Researcher: How does an antibody grip a loop-rich surface where acidic side chains and lysines lie among hydrophobic ones? That is the problem posed by this site on a nucleotidyltransferase domain-containing protein from Vibrio parahaemolyticus.

The target sequence is: MEMEKLNLDHLPLQKALVESAYNAFVNEENVIAAVLLGSLSSGKGDRVSDADVVVFTKNNFHKNAEPCFAQSEANREIFYRLEGDHNEMAHFKKYIFNDLTSAEIHCLDLSEPFKLSKPFIILFDKDEFIN

The starting antibody Fv is: VH: QVQLQQSDAELVKPGASVKISCKASGYTFTVYSMHWAKQKPEQGLEWIGYINTNNGDTKYNEKFKGKATLTADKSSSTAYMQLNSLTSEDSAVYFCKRSRIRHWGQGTTLTVSS VL: DIQMTQSPASLSVSVGETVTITCRASENVGILLAWYQQKQGKSPQLLVYAGSKLADGVPSRFSGSGSGTQYSLKINSLQSEDFGSYYCQHAYTSPYTFGGGTRLEIK

The two are predicted to dock like this:
């Protein structure tokens, strides 16, 4: 698990957002892997950096992930939430919270091919698809 | 290193039950589902089902509902498959595997003979 | 249920030849397709996953290709240790069915 290699101790609010996303998805049977993108993944993050997470799913779980999103939102006041689809196999939610932190969670179904561009950090990868 | 150690071969009579174990080591047991497959001699593989080792939820191939019961014990990192009402059609090698595609146990041979 | 149709069922070939084994899925399984090698009396071993990625330690003479419903495993310059049985399996939705297998025999 690469989360231990991601040093966010200096950014406790962003660390909490990433951990919330991890915990919301990691134990779901139809969730295979998750990665962190953007400045937080490269070590160049700051207190306004977005927690940008991609979750890889199967069995159309991207369309049925509302309980996971609800868990990741728990105990947070949402100032703004946007959700939608990039295509039939990709669903996302974007957030600005009242503490002015922000997050994006993208669920991409593995029925479609994917390509990841570095930098990214693997949060979990159950079938070693990303490695 | 991931290891899945299955229980020893069994020779049993028709109508009996058997419980095959699969002890996991080298990884966090509760993160990965445990899957089971059946292979009769000189025949292909059949997927039996899985157990979510974190919460105990199961999913079965319809063919094996009522035949197989999957359980897991977190404290010992061990998954189990119980096969009931055995017939000669249940004679096979049974494999556990971590998750959908990786890391197979060594197999447990079950022989059901009258 | 998604059916996996694997061909050929058996094949007798000489060392040094190139072999191609195919799997057709009855529905789209995306990249969630794996190939296994099984030696007689042993458990299956992963060769290829995610359609085309080689598992650790697998020789580069093995390659996988395909997506959607059509998949192939290719073995270039066959070696004597490559004989045995080969299976595909999809991992998209339960039941996670296997192909019927291909028995590869050294001529």
């Amino acid at each position: 698990m690469e989360m231990e290699k991601l040093n966010l101790d200096h950014l406790p609010l962003q660390k909490a957002l990433v951990e919330s996303a991890y915990n919301a998805f990691v134990n779901e049977e139809n969730v295979i892997a998750a990665v962190l993108l953007g400045s937080l993944s490269s070590g160049k993050g700051d207190r306004v950096s977005d927690a940008d997470v991609v979750v890889f799913t199967k069995n159309n779980f991207h369309k049925n992930a509302e309980p996971c999103f609800a868990q990741s939102e728990a105990n947070r006041e949402i100032f703004y939430r946007l959700e939608g689809d990039h295509n039939e196999m990709a669903h996302f939610k974007k957030y600005i919270f009242n503490d002015l932190t922000s997050a994006e969670i993208h669920c991409l179904d593995l029925s479609e091919p994917f390509k990841l561009s570095k930098p990214f950090i693997i949060l979990f990868d159950k079938d070693e698809f990303i490695n | 290193q991931v290891q899945l150690q299955q229980s020893d071969a069994e020779l049993v009579k028709p109508g009996a039950s058997v419980k095959i174990s699969c002890k996991a080591s080298g990884y966090t047991f509760t993160v990965y589902s445990m899957h089971w497959a059946k292979q009769k001699p000189e025949q292909g593989l059949e997927w039996i089902g899985y157990i979510n080792t974190n919460n105990g939820d199961t999913k079965y191939n319809e063919k094996f509902k009522g035949k197989a019961t999957l359980t897991a014990d977190k404290s010992s990192s061990t998954a189990y498959m119980q096969l009931n009402s055995l017939t000669s059609e249940d004679s096979a090698v049974y494999f556990c595997k971590r998750s959908r595609i990786r890391h197979w146990g060594q197999g447990t041979t079950l022989t059901v003979s009258s | 249920d998604i059916q996996m149709t694997q061909s050929p069922a058996s094949l007798s070939v000489s060392v040094g030849e190139t072999v191609t084994i195919t799997c057709r899925a009855s529905e789209n399984v995306g990249i969630l397709l794996a190939w296994y090698q099984q030696k007689q009396g042993k458990s299956p071993q992963l060769l290829v996953y995610a359609g085309s990625k080689l598992a650790d330690g697998v020789p580069s003479r093995f390659s996988g290709s395909g997506s959607g419903t059509q998949y192939s495993l290719k073995i270039n310059s066959l070696q004597s240790e490559d004989f045995g049985s080969y299976y595909c399996q999809h991992a998209y939705t339960s039941p996670y069915t296997f192909g019927g297998g291909t028995r590869l025999e050294i001529k």

Modeller: The structures and binding effects here are all computed, so they are presumably sensible estimates, but none is a measurement. HC and LC mark the binder's heavy and light chains, each numbered sequentially. Every mutant is compared with the parent sequence, the best design up to that point.

Researcher: HC Tyr50, in CDR-H2, rests against target Glu29. What does p.Tyr50Lys do?

Modeller: Predicted affinity falls, and no reliable pose emerges. Lysine looks like a natural partner for glutamate, but a flexible, charged chain may be a poor substitute for a ring here.

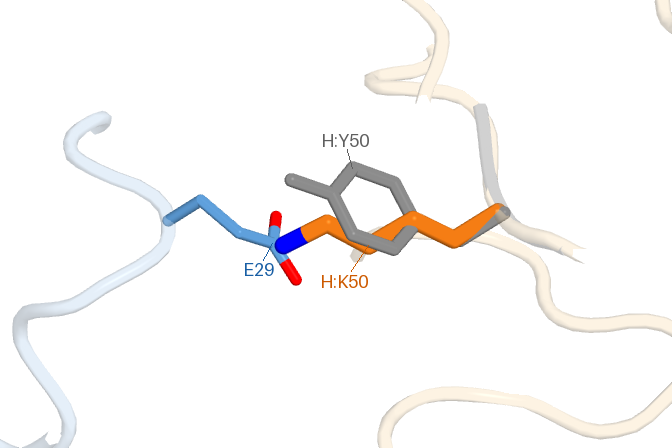
HC p.Tyr50Lys is overlaid on the parent pose near target Glu29, with the old side chain gray, the new one orange and the target blue. Only one of the repeated predictions is pictured each time, with dashes for its possible hydrogen bonds; the description keeps to bonds found in a majority of the models.

Researcher: HC Ser33, in CDR-H1, hydrogen-bonds to that same glutamate. What about p.Ser33Asn?

Modeller: The modelled interaction gets weaker. The new contacts are uncertain, but the larger amide may not fit where the small hydroxyl does.

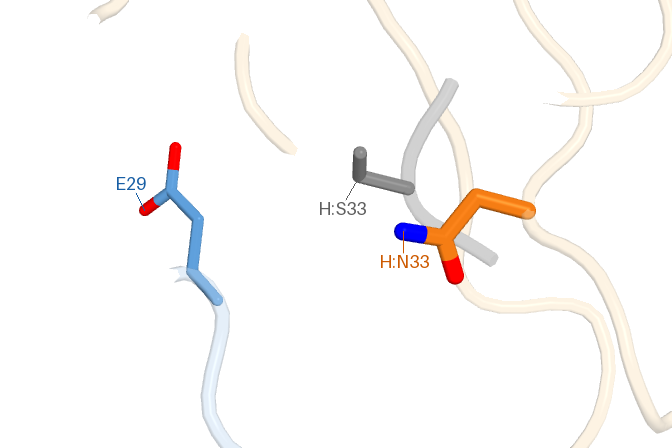
HC p.Ser33Asn is shown with target Glu29.

Researcher: Consider HC p.Arg100Lys with LC p.Tyr49Glu and p.Tyr92Arg. HC Arg100, in CDR-H3, forms salt bridges with target Glu29 and Asp127. LC Tyr49, in the framework, touches target Glu128, Phe129 and Asn131, while LC Tyr92, in CDR-L3, meets target Lys58, Asn59, Asp109 and Ser111.

Modeller: That is a predicted loss, with no dependable pose. Trading aromatic rings for charges probably sacrifices packing, though no single replacement can be blamed.

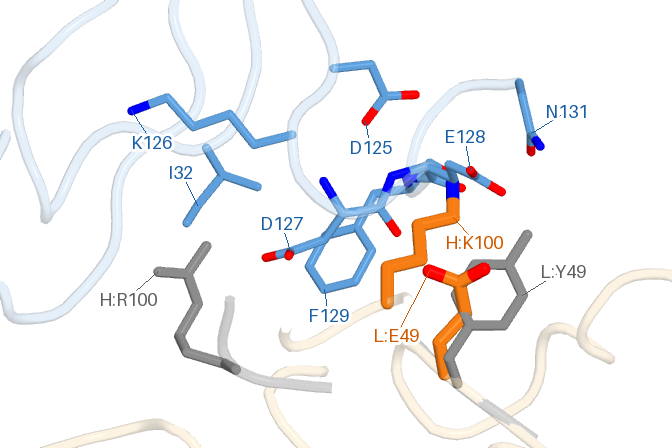
HC p.Arg100Lys and LC p.Tyr49Glu are overlaid on the parent pose near target Ile32, Asp127, Glu128 and Phe129.

Researcher: What about HC p.Ser33Arg with LC p.Tyr49Arg and p.Tyr96Phe? HC Ser33 and LC Tyr49 have the contacts just described, and LC Tyr96, in CDR-L3, hydrogen-bonds to target Lys58.

Modeller: Together they are expected to reduce affinity. The arrangement is unresolved. Phenylalanine lacks the hydroxyl that can accept a hydrogen bond from lysine, and either arginine might fit poorly, but these effects cannot be separated.

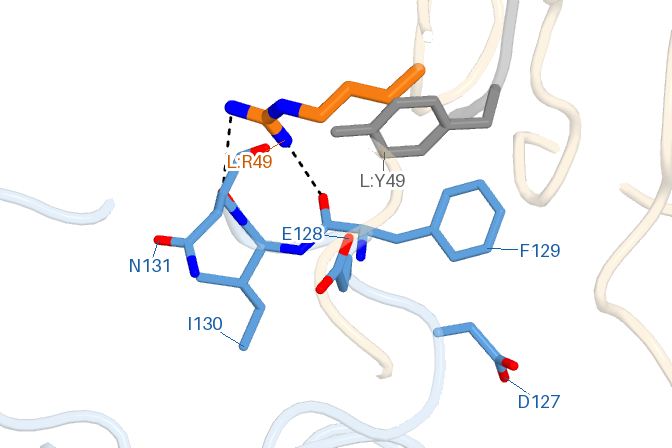
LC p.Tyr49Arg appears beside target Glu128, Phe129 and Asn131.

Researcher: Another mutant combines HC p.His35Lys and p.Ile101Arg with LC p.Ala50Phe. HC His35, in CDR-H1, grazes target Glu29. HC Ile101, in CDR-H3, lies against target Asp127 and Phe129, and LC Ala50, in CDR-L2, also meets that phenylalanine.

Modeller: Predicted affinity drops, and the binder cannot be placed with confidence. Added charge and bulk may spoil the nonpolar surroundings of target Phe129, although the lysine could also contribute.

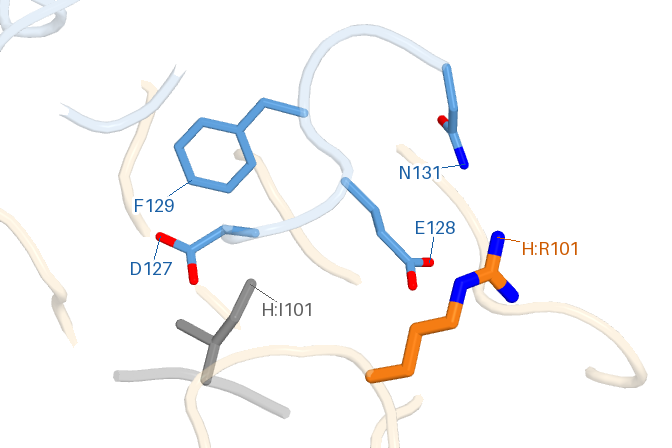
HC p.Ile101Arg is overlaid on the parent pose near target Asp127, Glu128 and Phe129.

Researcher: Back at HC Tyr50, against target Glu29, how does p.Tyr50Arg fare?

Modeller: It weakens the modelled interaction and leaves the pose uncertain. Since lysine behaves similarly, a long, positively charged side chain seems unsuitable here despite the nearby acid.

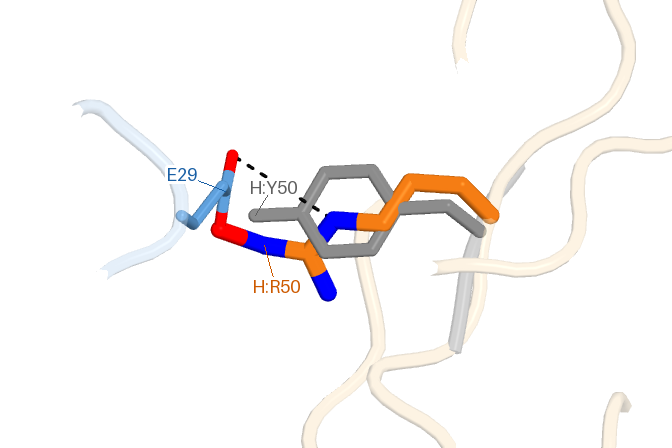
HC p.Tyr50Arg is shown with target Glu29.

Researcher: LC Asn28, in CDR-L1, only brushes target Ser111. What happens with p.Asn28Lys?

Modeller: Predicted affinity rises. The lysine forms a salt bridge with target Glu112, probably because its length reaches a charge at the rim without disturbing the central contacts. This mutant becomes the parent sequence.

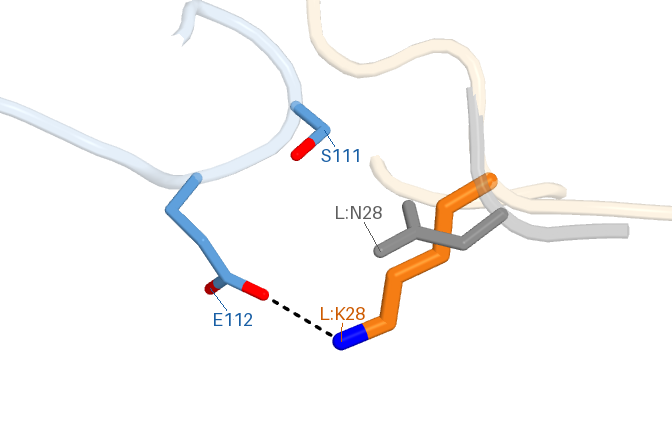
LC p.Asn28Lys appears with target Ser111 and Glu112.

Researcher: On that background, what does HC p.Ser33Arg do alone, replacing the serine that hydrogen-bonds to target Glu29?

Modeller: It gives a predicted loss. No trustworthy contacts emerge, but arginine may simply be too large to take advantage of so close a glutamate.

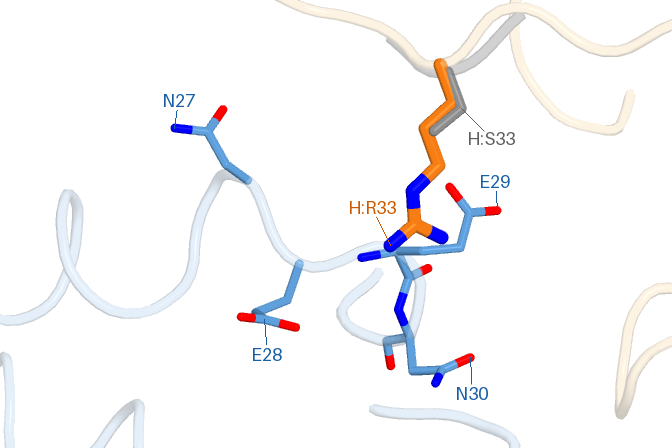
HC p.Ser33Arg is overlaid on the parent pose near target Asn27, Glu28, Glu29 and Asn30.

Researcher: And HC p.Ser33Val, at the same contact with target Glu29?

Modeller: Predicted affinity falls sharply, with no settled pose. Valine is fairly small, so size alone is an unlikely explanation. It may place a nonpolar group against a carboxylate that needs water or a polar partner.

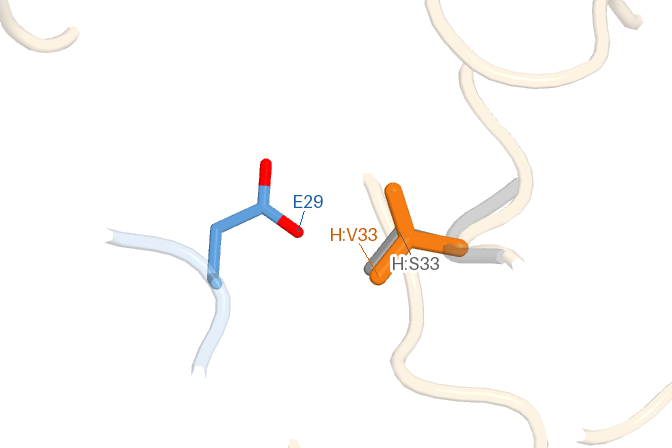
HC p.Ser33Val is overlaid on the parent pose beside target Glu29.

Researcher: LC Tyr92 now lies across target Lys58, Asn59 and Ser111, and hydrogen-bonds to target Asp109 and the Asn60 backbone. What about p.Tyr92Pro?

Modeller: The modelled interaction gets much weaker, and its geometry is unclear. Proline removes both ring and hydroxyl, and its constrained backbone may also distort CDR-L3.

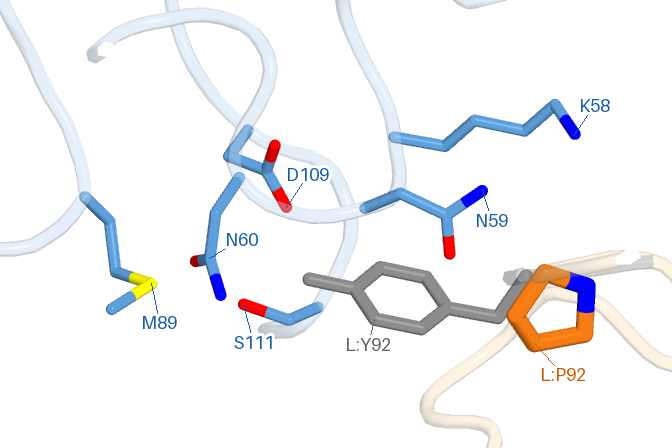
LC p.Tyr92Pro is shown among target Lys58, Asn59, Asn60, Asp109 and Ser111.

Researcher: LC Leu32, in CDR-L1, nestles against target Lys58, Leu110 and Phe129. What does p.Leu32Ile do?

Modeller: Predicted affinity is essentially unchanged. Isoleucine touches the same residues, suggesting that either branching pattern supplies suitable hydrophobic bulk. The parent sequence keeps leucine.

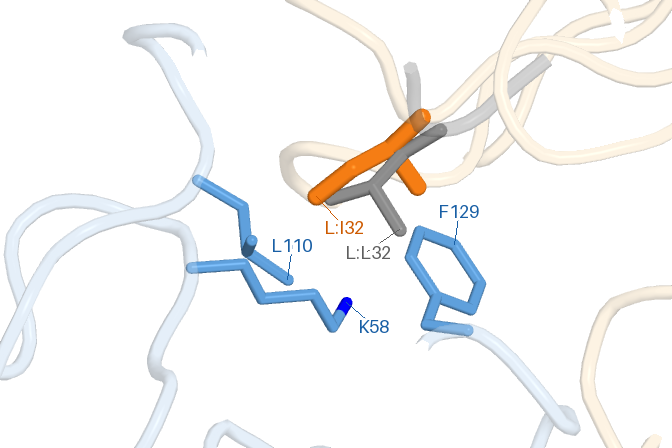
LC p.Leu32Ile appears with target Lys58, Leu110 and Phe129.

Researcher: What if HC Ser33, with its hydrogen bond to target Glu29, undergoes p.Ser33Met?

Modeller: A large predicted loss follows, without a credible pose. Methionine is long and has no hydroxyl, so it plausibly combines the drawbacks of the earlier replacements here.

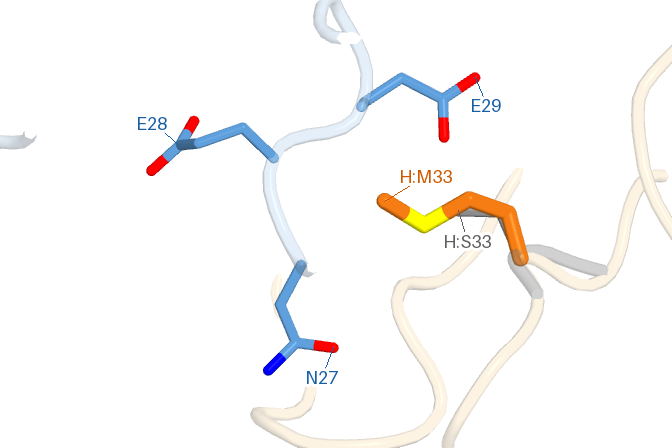
HC p.Ser33Met is overlaid on the parent pose near target Asn27, Glu28 and Glu29.

Researcher: Take LC p.Gly30Lys, p.Ala91Pro and p.Tyr92Arg together. LC Gly30, in CDR-L1, skims target Leu110 and Ser111. The LC Ala91 backbone hydrogen-bonds to target Lys58, next to the patch that LC Tyr92 covers.

Modeller: This set is expected to reduce affinity greatly. Its contacts cannot be assigned. Losing the tyrosine and stiffening its neighbour could disrupt CDR-L3, but the glycine replacement may matter too.

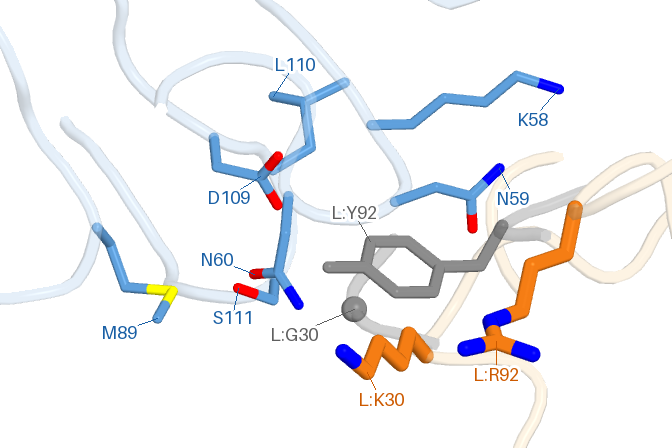
LC p.Tyr92Arg and p.Gly30Lys are shown with target Lys58, Asn59, Asp109, Leu110 and Ser111.

Researcher: What about LC p.Gly30Thr alone, where glycine hardly reaches target Leu110 and Ser111?

Modeller: The modelled interaction weakens, and the pose is in doubt. Such faint starting contacts do not explain this. Perhaps the loop needs glycine's backbone freedom or has little room for a side chain.

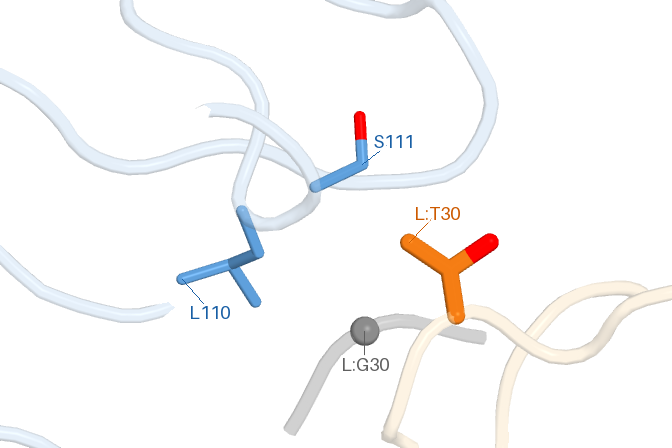
LC p.Gly30Thr appears beside target Leu110 and Ser111.

Researcher: Now combine HC p.Ser33Thr and p.Arg100Phe with the reversion LC p.Lys28Asn. HC Ser33 hydrogen-bonds to target Glu29. HC Arg100 pairs with target Glu29 and Asp127 and bonds to the Glu29 backbone, but sits near the positive charge of target Lys58. LC Lys28 pairs with target Glu112.

Modeller: Predicted affinity rises markedly, and all three replacements enter the parent sequence. HC Thr33 keeps the hydrogen bond to target Glu29 and adds packing against it. HC Phe100 settles among target Glu29, Ile32, Lys58, Lys126 and Phe129, while its backbone bonds to target Asp127. LC Asn28 gives up the salt bridge and bonds to the target Ser111 backbone.

Elsewhere, target Asp127 gains a salt bridge with HC Arg98 and a hydrogen bond with the HC Ile101 backbone. HC Val31 meets target Val26, and LC Lys53 loses its bond to the target Ile130 backbone.

The ring plausibly suits the nonpolar parts of this pocket and relieves repulsion from target Lys58, while threonine retains the hydroxyl that similarly shaped valine lacks. No replacement is isolated, though, and the reversion could even be a cost that the others outweigh.

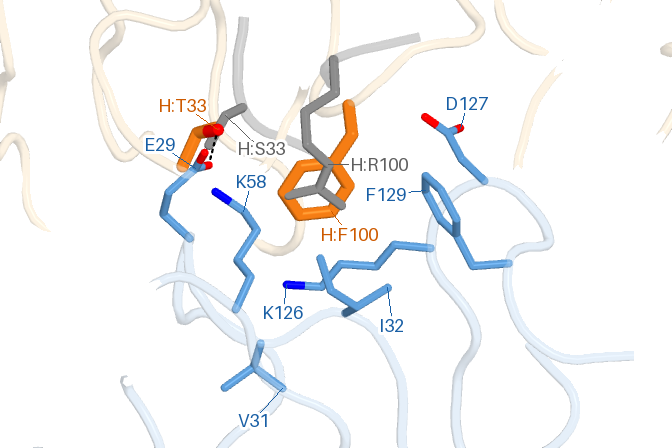
HC p.Arg100Phe and p.Ser33Thr are shown among target Glu29, Ile32, Lys58, Lys126, Asp127 and Phe129.

Researcher: What follows from HC p.Tyr32Ile, p.Ile101Pro and p.Arg102Asp? HC Tyr32, in CDR-H1, leans on target Lys126. In CDR-H3, HC Ile101 and Arg102 both bond through their backbones to target Asp127. The isoleucine also touches target Phe129, and the arginine forms a salt bridge with target Glu128.

Modeller: The predicted loss is large, and no clear pose remains. Proline cannot donate a backbone hydrogen bond, aspartate would face an acidic stretch, and isoleucine lacks the ring. Any of these could contribute.

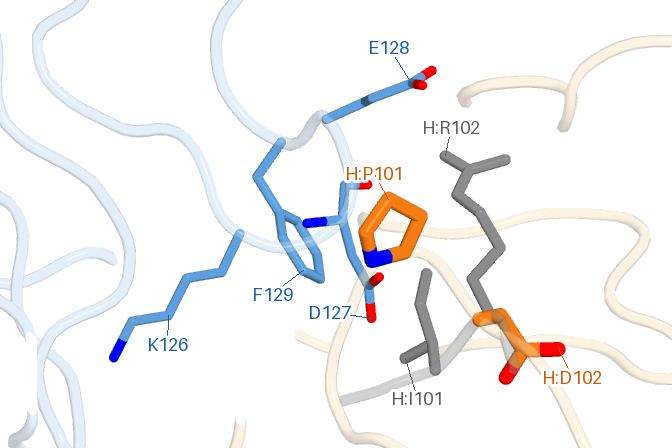
HC p.Arg102Asp and p.Ile101Pro are overlaid on the parent pose near target Lys126, Asp127, Glu128 and Phe129.

Researcher: And HC p.Tyr50His and p.Phe100Tyr with LC p.Ile31Met? HC Tyr50 still rests on target Glu29, and HC Phe100 occupies the pocket around target Ile32 and Lys58. LC Ile31, in CDR-L1, makes only glancing contact with target Leu110 and Phe129.

Modeller: The modelled interaction gets stronger, so these replacements are kept. HC Tyr100 hydrogen-bonds to the target Glu29 backbone, fits against target Ile32, Lys58, Lys126 and Asp127, and retains its own backbone bond to that aspartate. LC Met31 lies against target Leu110, Pro113 and Phe129, with a backbone-to-backbone bond to the leucine. HC His50 has no persistent target contact.

HC Arg102 and LC Lys53 gain bonds to the backbones of target Glu128 and Ile130, respectively, and LC Tyr49 gains contact with target Phe129. In exchange, HC Val31 leaves target Val26, HC Thr33 loses its hydrogen bond to target Glu29, and HC Asn52 loses one to the target Asn27 backbone.

Tyrosine may offer both packing and a polar anchor, and flexible methionine may reach the hydrophobic patch better than isoleucine, but each replacement's share is unknown.

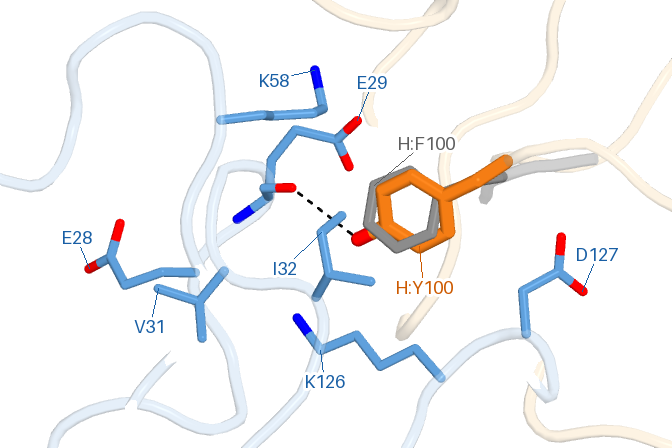
HC p.Phe100Tyr appears among target Glu29, Ile32, Lys58, Lys126 and Asp127.

Researcher: Which design comes out best overall?

Modeller: That mutant does, with a large predicted gain over the start and a confidently modelled interface. It carries HC p.Ser33Thr, p.Tyr50His and p.Arg100Tyr, plus LC p.Ile31Met.

Its sequence is: VH: QVQLQQSDAELVKPGASVKISCKASGYTFTVYTMHWAKQKPEQGLEWIGHINTNNGDTKYNEKFKGKATLTADKSSSTAYMQLNSLTSEDSAVYFCKRSYIRHWGQGTTLTVSS VL: DIQMTQSPASLSVSVGETVTITCRASENVGMLLAWYQQKQGKSPQLLVYAGSKLADGVPSRFSGSGSGTQYSLKINSLQSEDFGSYYCQHAYTSPYTFGGGTRLEIK

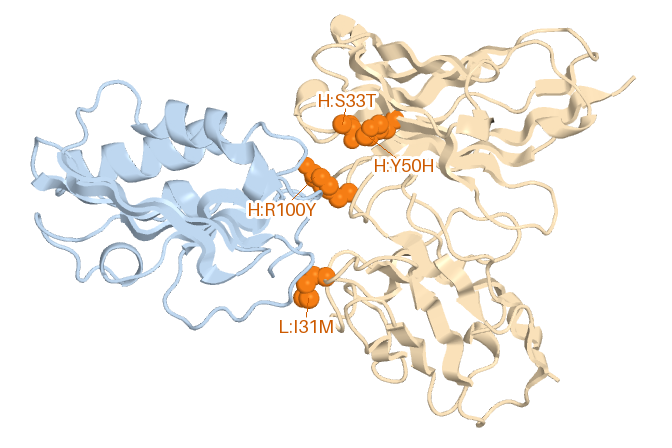
The whole final complex shows the target in pale blue, the binder in pale orange and the side chains that differ from the start as orange spheres.

Researcher: So what does this target want from a binder?

Modeller: The predictions favor aromatic and hydrophobic packing secured by hydrogen bonds, often involving backbone. In CDR-H3, they favor an aromatic residue at HC position 100, with HC Arg98, Ile101 and Arg102 engaging target Asp127 through Phe129. LC Met31, Leu32, Tyr49 and Ala50 surround that phenylalanine, and isoleucine serves about equally at LC position 32. LC Tyr92, Thr93 and Tyr96 hold the region around target Lys58 and Asn59. Several of these preferences rest on combined replacements or contacts alone.

The predictions also favor a small hydroxyl side chain, serine or threonine, at HC position 33, and glycine at LC position 30. They argue against proline in the contacting CDR3 segments, charged replacements for the light-chain tyrosines, and an acid facing target Glu128. Added positive charge brings a predicted gain at the rim, at LC position 28, but a predicted loss at HC positions 33 and 50, so a nearby target acid is not reason enough to introduce lysine or arginine.